Student: Which surface of the target does this minibinder cover? The target is ribonuclease HII from Mannheimia succiniciproducens: MAEFEYPQGFELIAGVDEVGRGPLVGAVVTAAVILDPNNPIDGLTDSKKLSEKKREKLAEEIKQKALAWALGRAEPEEIDALNILQATMLAMQRAIKNLKIQPHFVLIDGNRIPQLAIPAQAVVKGDSLVAEISAASIIAKVSRDHEMEVLDKQYPQYEFAKHKGYPTKVHLAKLAEFGVLPQHRRSFSPVRKLLENE

The starting binder is: MTYEEKLEKAFEILFGSDYKEALEIFFEIVEKDGDEELVKIFFKYLKELAKDYDDEELKEILEEFDF

In silico complex, binder last:
Amino acid sequence: MAEFEYPQGFELIAGVDEVGRGPLVGAVVTAAVILDPNNPIDGLTDSKKLSEKKREKLAEEIKQKALAWALGRAEPEEIDALNILQATMLAMQRAIKNLKIQPHFVLIDGNRIPQLAIPAQAVVKGDSLVAEISAASIIAKVSRDHEMEVLDKQYPQYEFAKHKGYPTKVHLAKLAEFGVLPQHRRSFSPVRKLLENE
Amino acid sequence: MTYEEKLEKAFEILFGSDYKEALEIFFEIVEKDGDEELVKIFFKYLKELAKDYDDEELKEILEEFDF
């Protein structure tokens, strides 16, 4: 079992992750979480195999037991104006800024960090290695899946609850049949291609 | 895992910067489904990411494939 070596000398460490860089629709959603060592949460680093119901329950446990947590987001319009990388960095900055307790160090999933005023480190596969990042991943995932369920109710013909906005065969077929929604990321190639042909 | 769940997982692994693992899952989908349109969309998106992220490892991996 791989053990992550936490940075030494920092009391409050936040984990950050994002969800929704690949979908054609909706925001990229981020979360930041500072865990409470006095209220440990079991099963964080194994969360990728959880059912939706179990993931939702774990998200509620995180929200109740964490010292702090917050969401960030970047909207389709911001993704289109910047690009997905910079929009994700912006959303991560927003999640960190929205924390009610300022962390002393930030651990961020992946190989990139946003510009921050506090020390930070990228952790590849961080959601499997770092409890704080795993907690952030869960919070962001549950939040974005809920947004797709809401969008599915508003536009049931696109079936967003099923594909979560990813470029599946179903989503691409519905795009061709029903067209582009305001929530679609106009800069993403399948969407842009349809708009250019109009 | 369903087709939709596999594709979502592949993107999640990709954005977690485990490019080889993500590509293995993607090729598994292509072998089973044989959907050339999804291949084109996925590789176009990967090429855009490699440019936006200035990621030499991803650029080198993508050059090994003809899409």

Tutor: It covers loops and adjoining helices rich in lysine and arginine, with nonpolar patches among them. Every structure and effect on binding here is computed, not measured.

Student: What happens with the binder mutations Y3S, G16I and E48L?

Tutor: Together they are expected to hurt. Binder Tyr3 originally rests against target Thr168 and Lys169, while binder Gly16 and Glu48 only graze the surface. The candidate has no reliable placement, so no single mutation can be blamed.

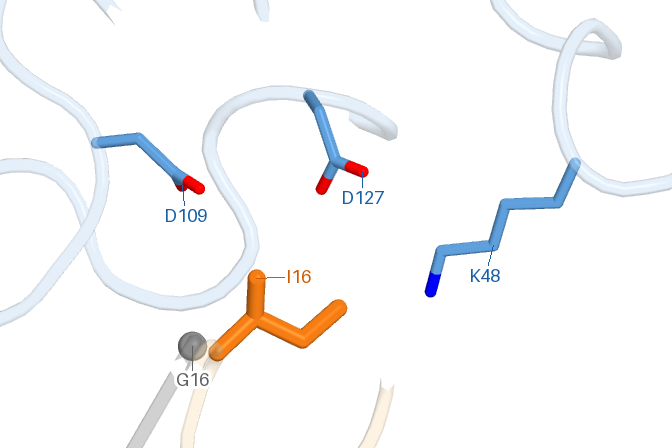
G16I near target Lys48, Asp109 and Asp127, with the old residue gray, the new orange and the target's blue. These views use one predicted model apiece and draw its polar contacts as dashes; the text follows the consensus of the predictions, so the two can differ.

Student: And Y3T alone?

Tutor: It is predicted to diminish binding. The binder's position becomes uncertain, perhaps because the short threonine cannot replace tyrosine's contacts with target Thr168 and Lys169.

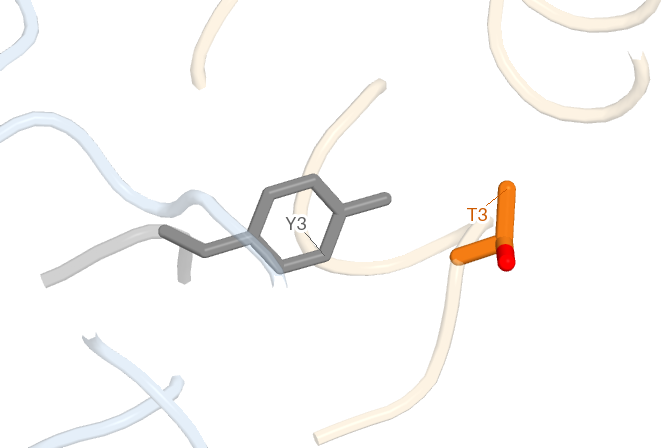
Y3T, with the old binder laid onto the new pose.

Student: What about G16D?

Tutor: This is predicted to boost binding, and it becomes the baseline. Where glycine offers no side chain, binder Asp16 forms a salt bridge with target Lys48. That attraction seems to outweigh having the target's acidic Asp109 and Asp127 nearby.

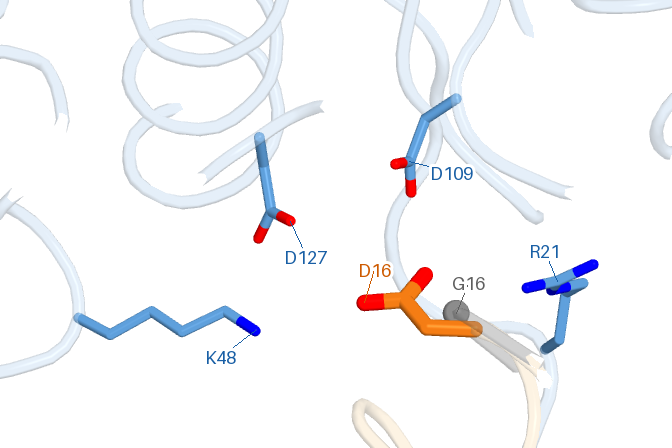
G16D with target Arg21, Lys48, Asp109 and Asp127.

Student: How does E4W fare on that baseline?

Tutor: It is predicted to be strongly deleterious. Glu4, in the binder's first helix, lies against target Lys162 and His163. With tryptophan no convincing arrangement emerges, suggesting that a bulky ring suits this polar spot poorly.

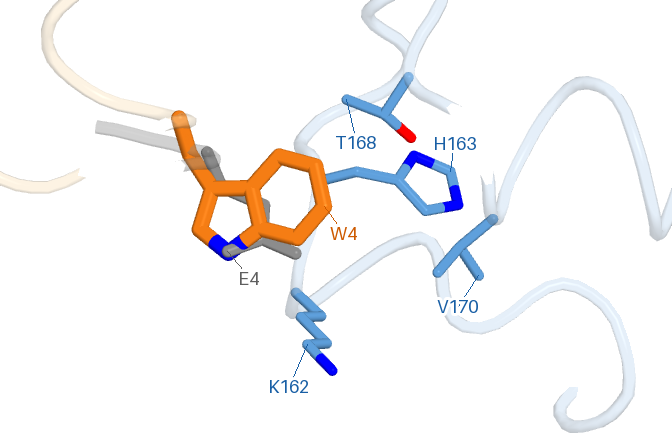
E4W with target Lys162, His163, Thr168 and Val170.

Student: What does Y45L do?

Tutor: It is predicted to be neutral, so tyrosine stays. Binder Tyr45 hydrogen-bonds to the backbone of target Gly22 and touches Pro167 and Phe188, whereas leucine makes no lasting contact. Binder Asp16 switches from target Lys48 to Arg21, a rearrangement that may compensate.

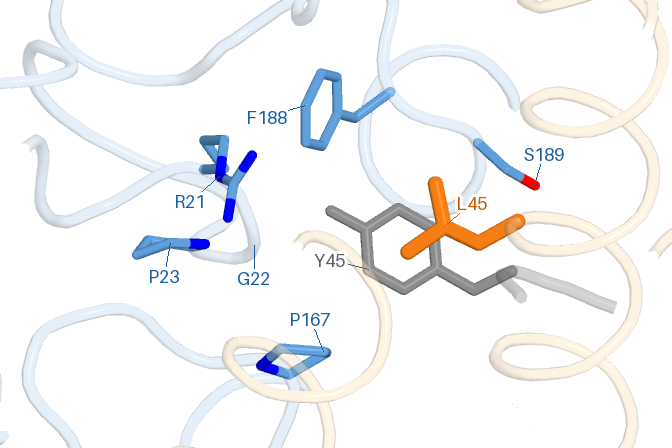
Y45L with target Gly22, Pro167 and Phe188.

Student: And Y53E?

Tutor: The mutation is predicted to stabilize the complex and is carried forward. In a binder loop, Tyr53 hydrogen-bonds to target Arg21 and leans on Leu85 and Arg112. Glutamate makes a salt bridge with Arg21, touches target Ile84 and keeps the backbone bond to Arg112. Charge pairing probably contributes, as may a new bridge from binder Asp33 to target Lys169.

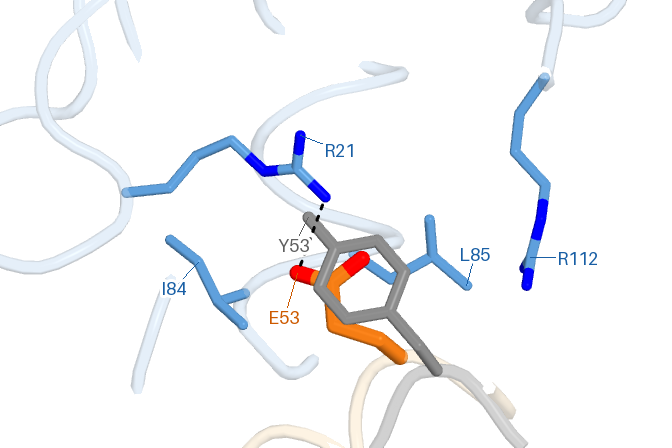
Y53E with target Arg21, Ile84, Leu85 and Arg112.

Student: Suppose F11H, S17Y and E53F come together?

Tutor: Little change is expected, and the baseline stands. Binder Tyr17 adds hydrogen bonds to target Asn111, but binder His11 loses phenylalanine's contact with target Gly22. Binder Phe53 trades the salt bridge for packing against target Arg21 and Leu85. Gains and losses may cancel.

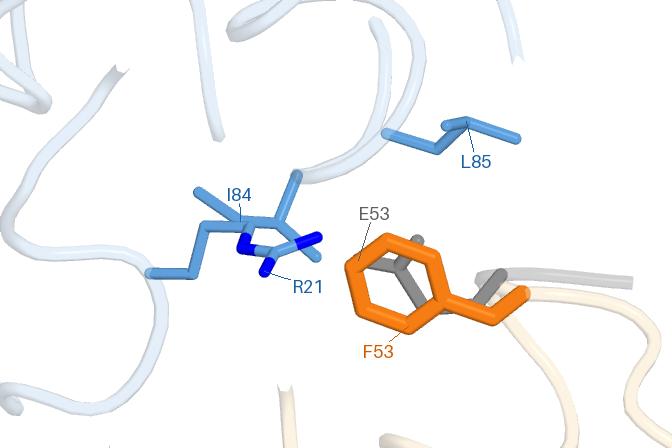
E53F with target Arg21, Ile84 and Leu85.

Student: What about E4L, L7H and F15Q?

Tutor: They are expected to hurt badly. In the baseline, these binder positions meet target Lys162 and His163, Thr168, and Arg21 and Gly22, respectively. Changing so much of one helix face leaves no dependable binding mode, and the individual effects cannot be separated.

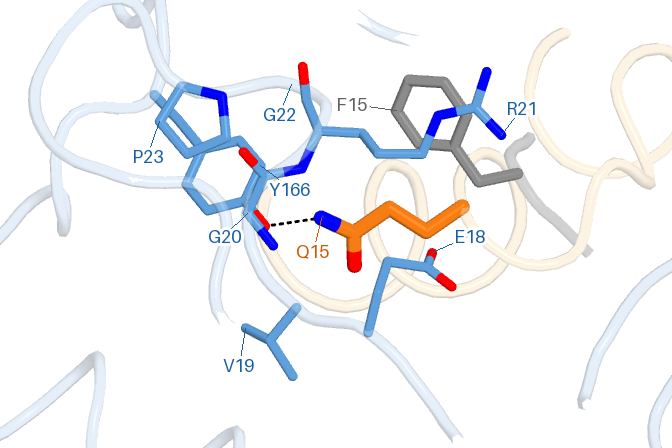
F15Q with target Arg21, Gly22 and Tyr166.

Student: How do Y3E, D35F and K44D compare?

Tutor: The candidate is predicted to be slightly beneficial, and all three are kept. Binder Glu3 retains tyrosine's hydrogen bond to the backbone of target Lys169. Binder Phe35 covers target Pro167, Thr168, Lys169 and Leu172, where aspartate has no persistent contact. Binder Asp44 replaces a lysine close to the target's positive Arg192, and bonds with target Ser189 and Lys193. The binder also shifts, so credit cannot be assigned.

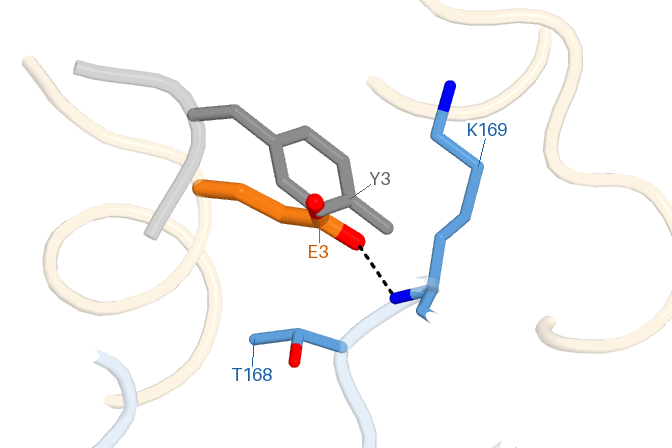
Y3E with target Thr168 and Lys169.

Student: And E3H with Y45D?

Tutor: This pair is predicted to destabilize the complex greatly. Binder Glu3 and Tyr45 hydrogen-bond to the target backbone at Lys169 and Gly22, respectively, and the candidate's placement is unresolved. Putting a charge beside target Phe188 may be costly, but either mutation could be responsible.

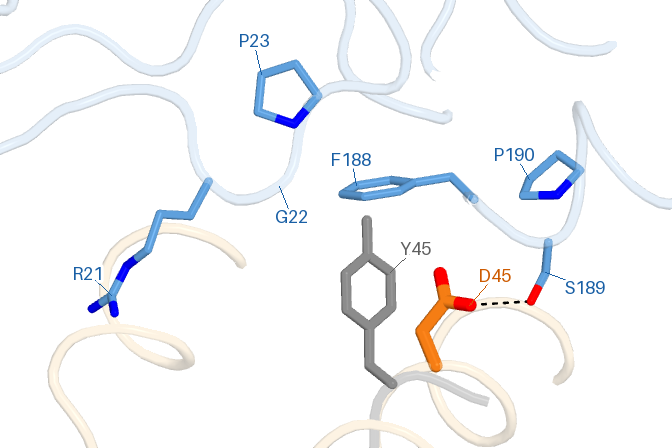
Y45D with target Gly22, Phe188 and Pro190.

Student: What does E37T do?

Tutor: It is predicted to diminish binding sharply. Glu37, in the binder's third helix, touches target Leu172, and with threonine the binder finds no clear seat. That modest contact does not explain so large an effect.

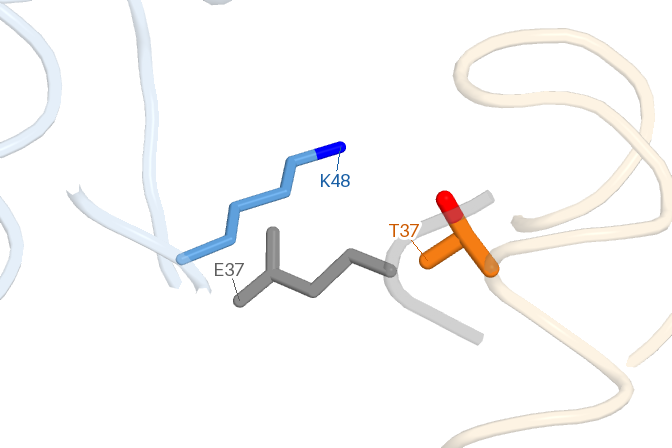
E37T and target Lys48, with the old binder laid onto the new pose.

Student: What about reversing a charge with E12K?

Tutor: The reversal is predicted to be neutral and is not kept. Binder Glu12 pairs with target Lys48, close to the acidic Asp109 and Asp127. Lysine pairs instead with target Asp17, Glu18 and Asp109. This mixed patch apparently offers partners for either charge.

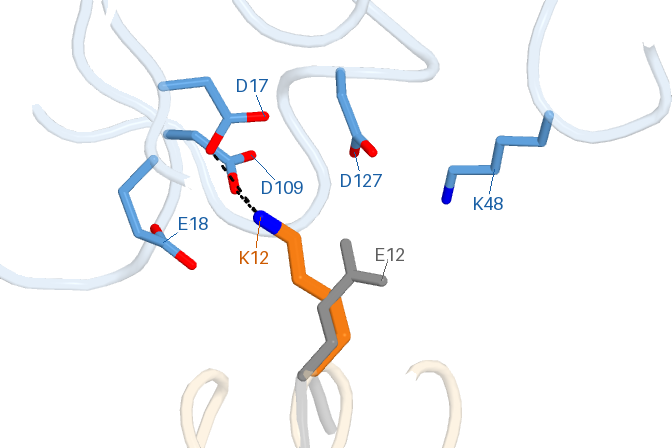
E12K with target Asp17, Glu18, Lys48 and Asp109.

Student: And E37W with I41M?

Tutor: They are expected to hurt a great deal. Both original binder residues touch target Leu172, and Ile41 also nestles against target Pro167 and Pro190. The replacements may fit poorly, but the structure is too uncertain to show how.

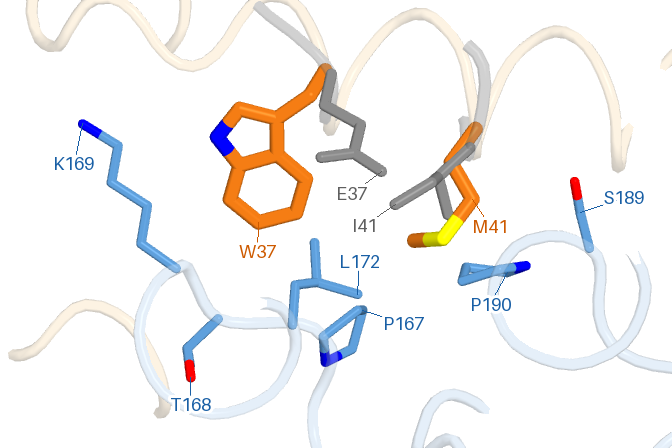
I41M and E37W with target Pro167, Leu172 and Pro190.

Student: How does E4I fare?

Tutor: A strongly deleterious effect is predicted. In this baseline, binder Glu4 forms a salt bridge with target Lys141 and touches His163 and Lys164. Isoleucine cannot pair with a charge, which may be why no settled complex appears.

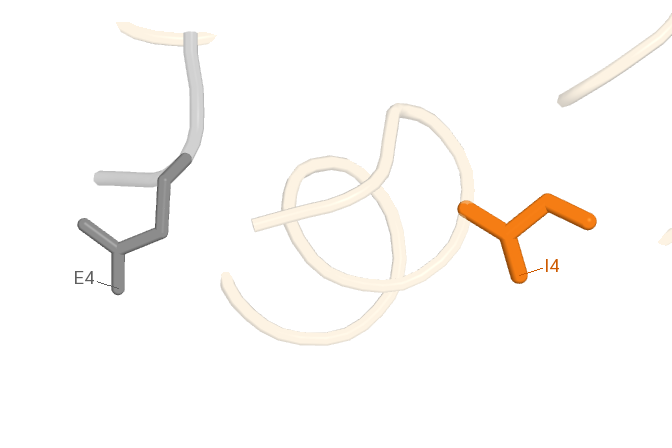
E4I, with the old binder laid onto the new pose.

Student: What about L38D and Y45Q?

Tutor: They are predicted to diminish binding greatly, leaving the new contacts unknown. Binder Leu38 just brushes target Pro167, while binder Tyr45 meets target Gly22 and Phe188. Given the neutral Y45L on an earlier baseline, lost nonpolar character at either position is a plausible cause.

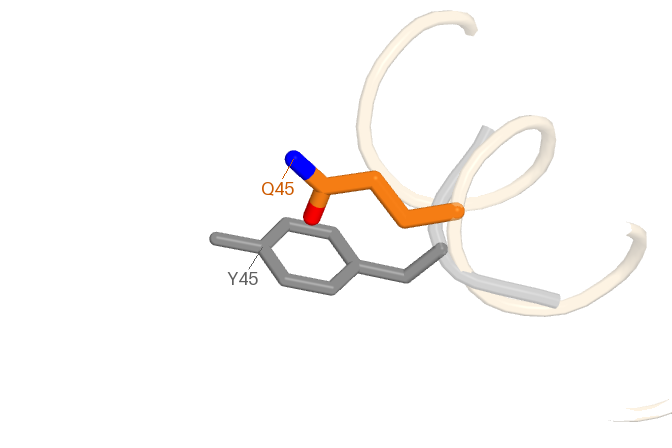
Y45Q, with the old binder laid onto the new pose.

Student: And E4K with F11V?

Tutor: This candidate is predicted to destabilize the complex severely, and it has no trustworthy orientation. Binder Lys4 would bring positive charge toward target Lys141, while valine removes the binder ring lying against target Gly22, Tyr166 and Pro167. Either could matter.

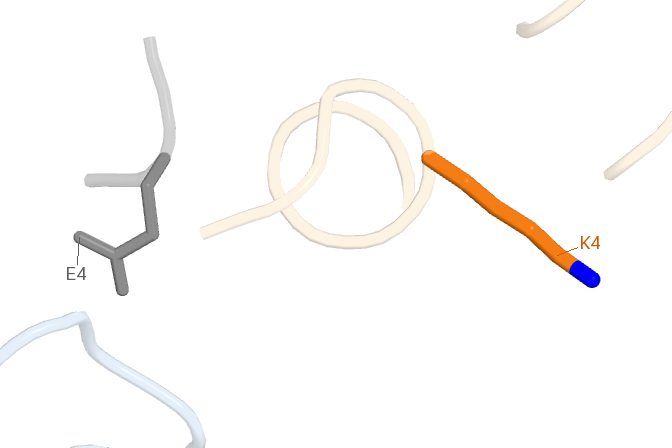
E4K, with the old binder laid onto the new pose.

Student: What happens with L7V and F15E?

Tutor: They are expected to help slightly, and both join the baseline. Binder Val7 keeps leucine's contacts with target Pro167 and Thr168 but loses Tyr166. Binder Glu15 gives up phenylalanine's packing against target Ile84 and Leu85 and hydrogen-bonds to the Arg21 backbone, despite target Glu18 nearby. Binder Glu4 also switches its bridge to target Lys162. Which change supplies the gain is unclear.

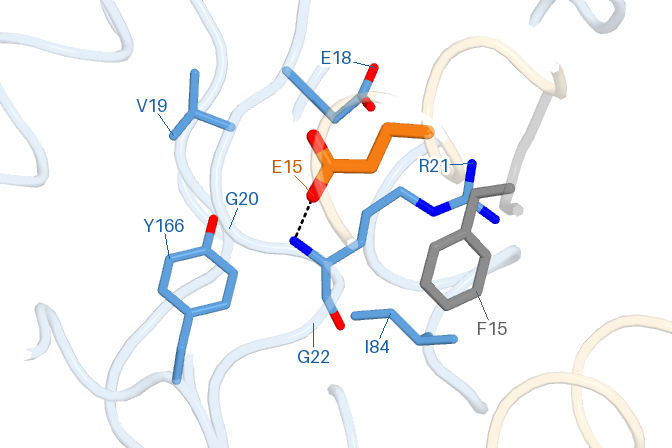
F15E with target Glu18, Arg21 and Ile84.

Student: And I25L?

Tutor: It is predicted to be neutral, so isoleucine stays. Neither side chain, in the binder's second helix, steadily touches the target, although binder Tyr45 loses its packing against target Gly22 and Phe188.

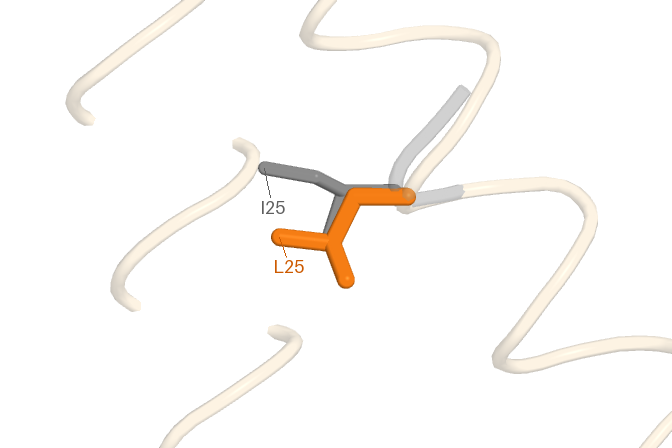
I25L, with no target residue near enough to draw.

Student: What about A10L, S17Y and D52Y?

Tutor: Binding is expected to stay about the same, and none is kept. Binder position 10 remains out of contact. Binder Tyr17 hydrogen-bonds to target Arg21 and Asn111, where serine hardly reaches, while binder Tyr52 swaps aspartate's hydrogen bond with target Asn83 for packing. Added contacts need not bring a net gain.

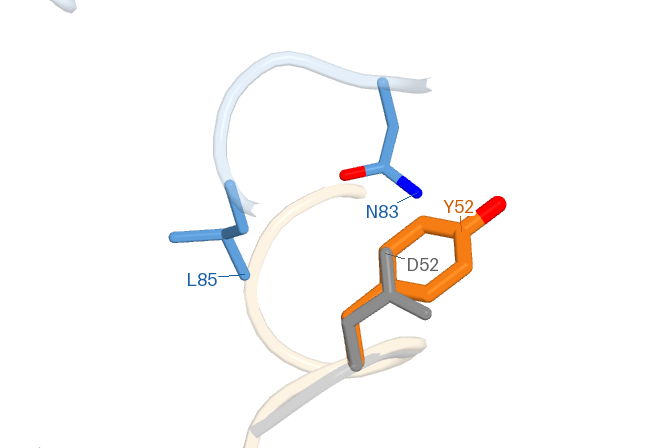
D52Y with target Asn83 and Leu85.

Student: Which design comes out best overall?

Tutor: The one carrying Y3E, L7V, F15E, G16D, D35F, K44D and Y53E. Together they are predicted to boost binding greatly over the start, with moderate confidence in the interface. Its sequence is: MTEEEKVEKAFEILEDSDYKEALEIFFEIVEKDGFEELVKIFFDYLKELAKDEDDEELKEILEEFDF

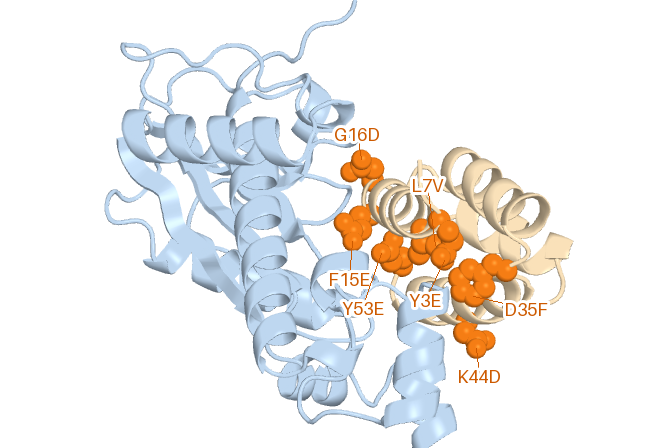
The final complex, with the target pale blue, the binder pale orange and the changed side chains as orange spheres.

Student: So what does this target want from a binder?

Tutor: The predictions favor acidic side chains around a nonpolar center. The clearest cases are binder Asp16 facing target Lys48, binder Glu53 facing target Arg21, and binder Glu4 near target Lys162. Acids at binder positions 3, 15 and 44 also fit, though their support comes only from combined mutations.

In the center, binder Val7, Phe11, Phe35 and Ile41 gather around target Pro167, while binder position 45 accepts tyrosine or leucine. The predictions disfavor hydrophobic replacements for binder Glu4 and threonine at binder positions 3 or 37. Less certainly, since other mutations accompany them, they also argue against aspartate or glutamine at binder position 45.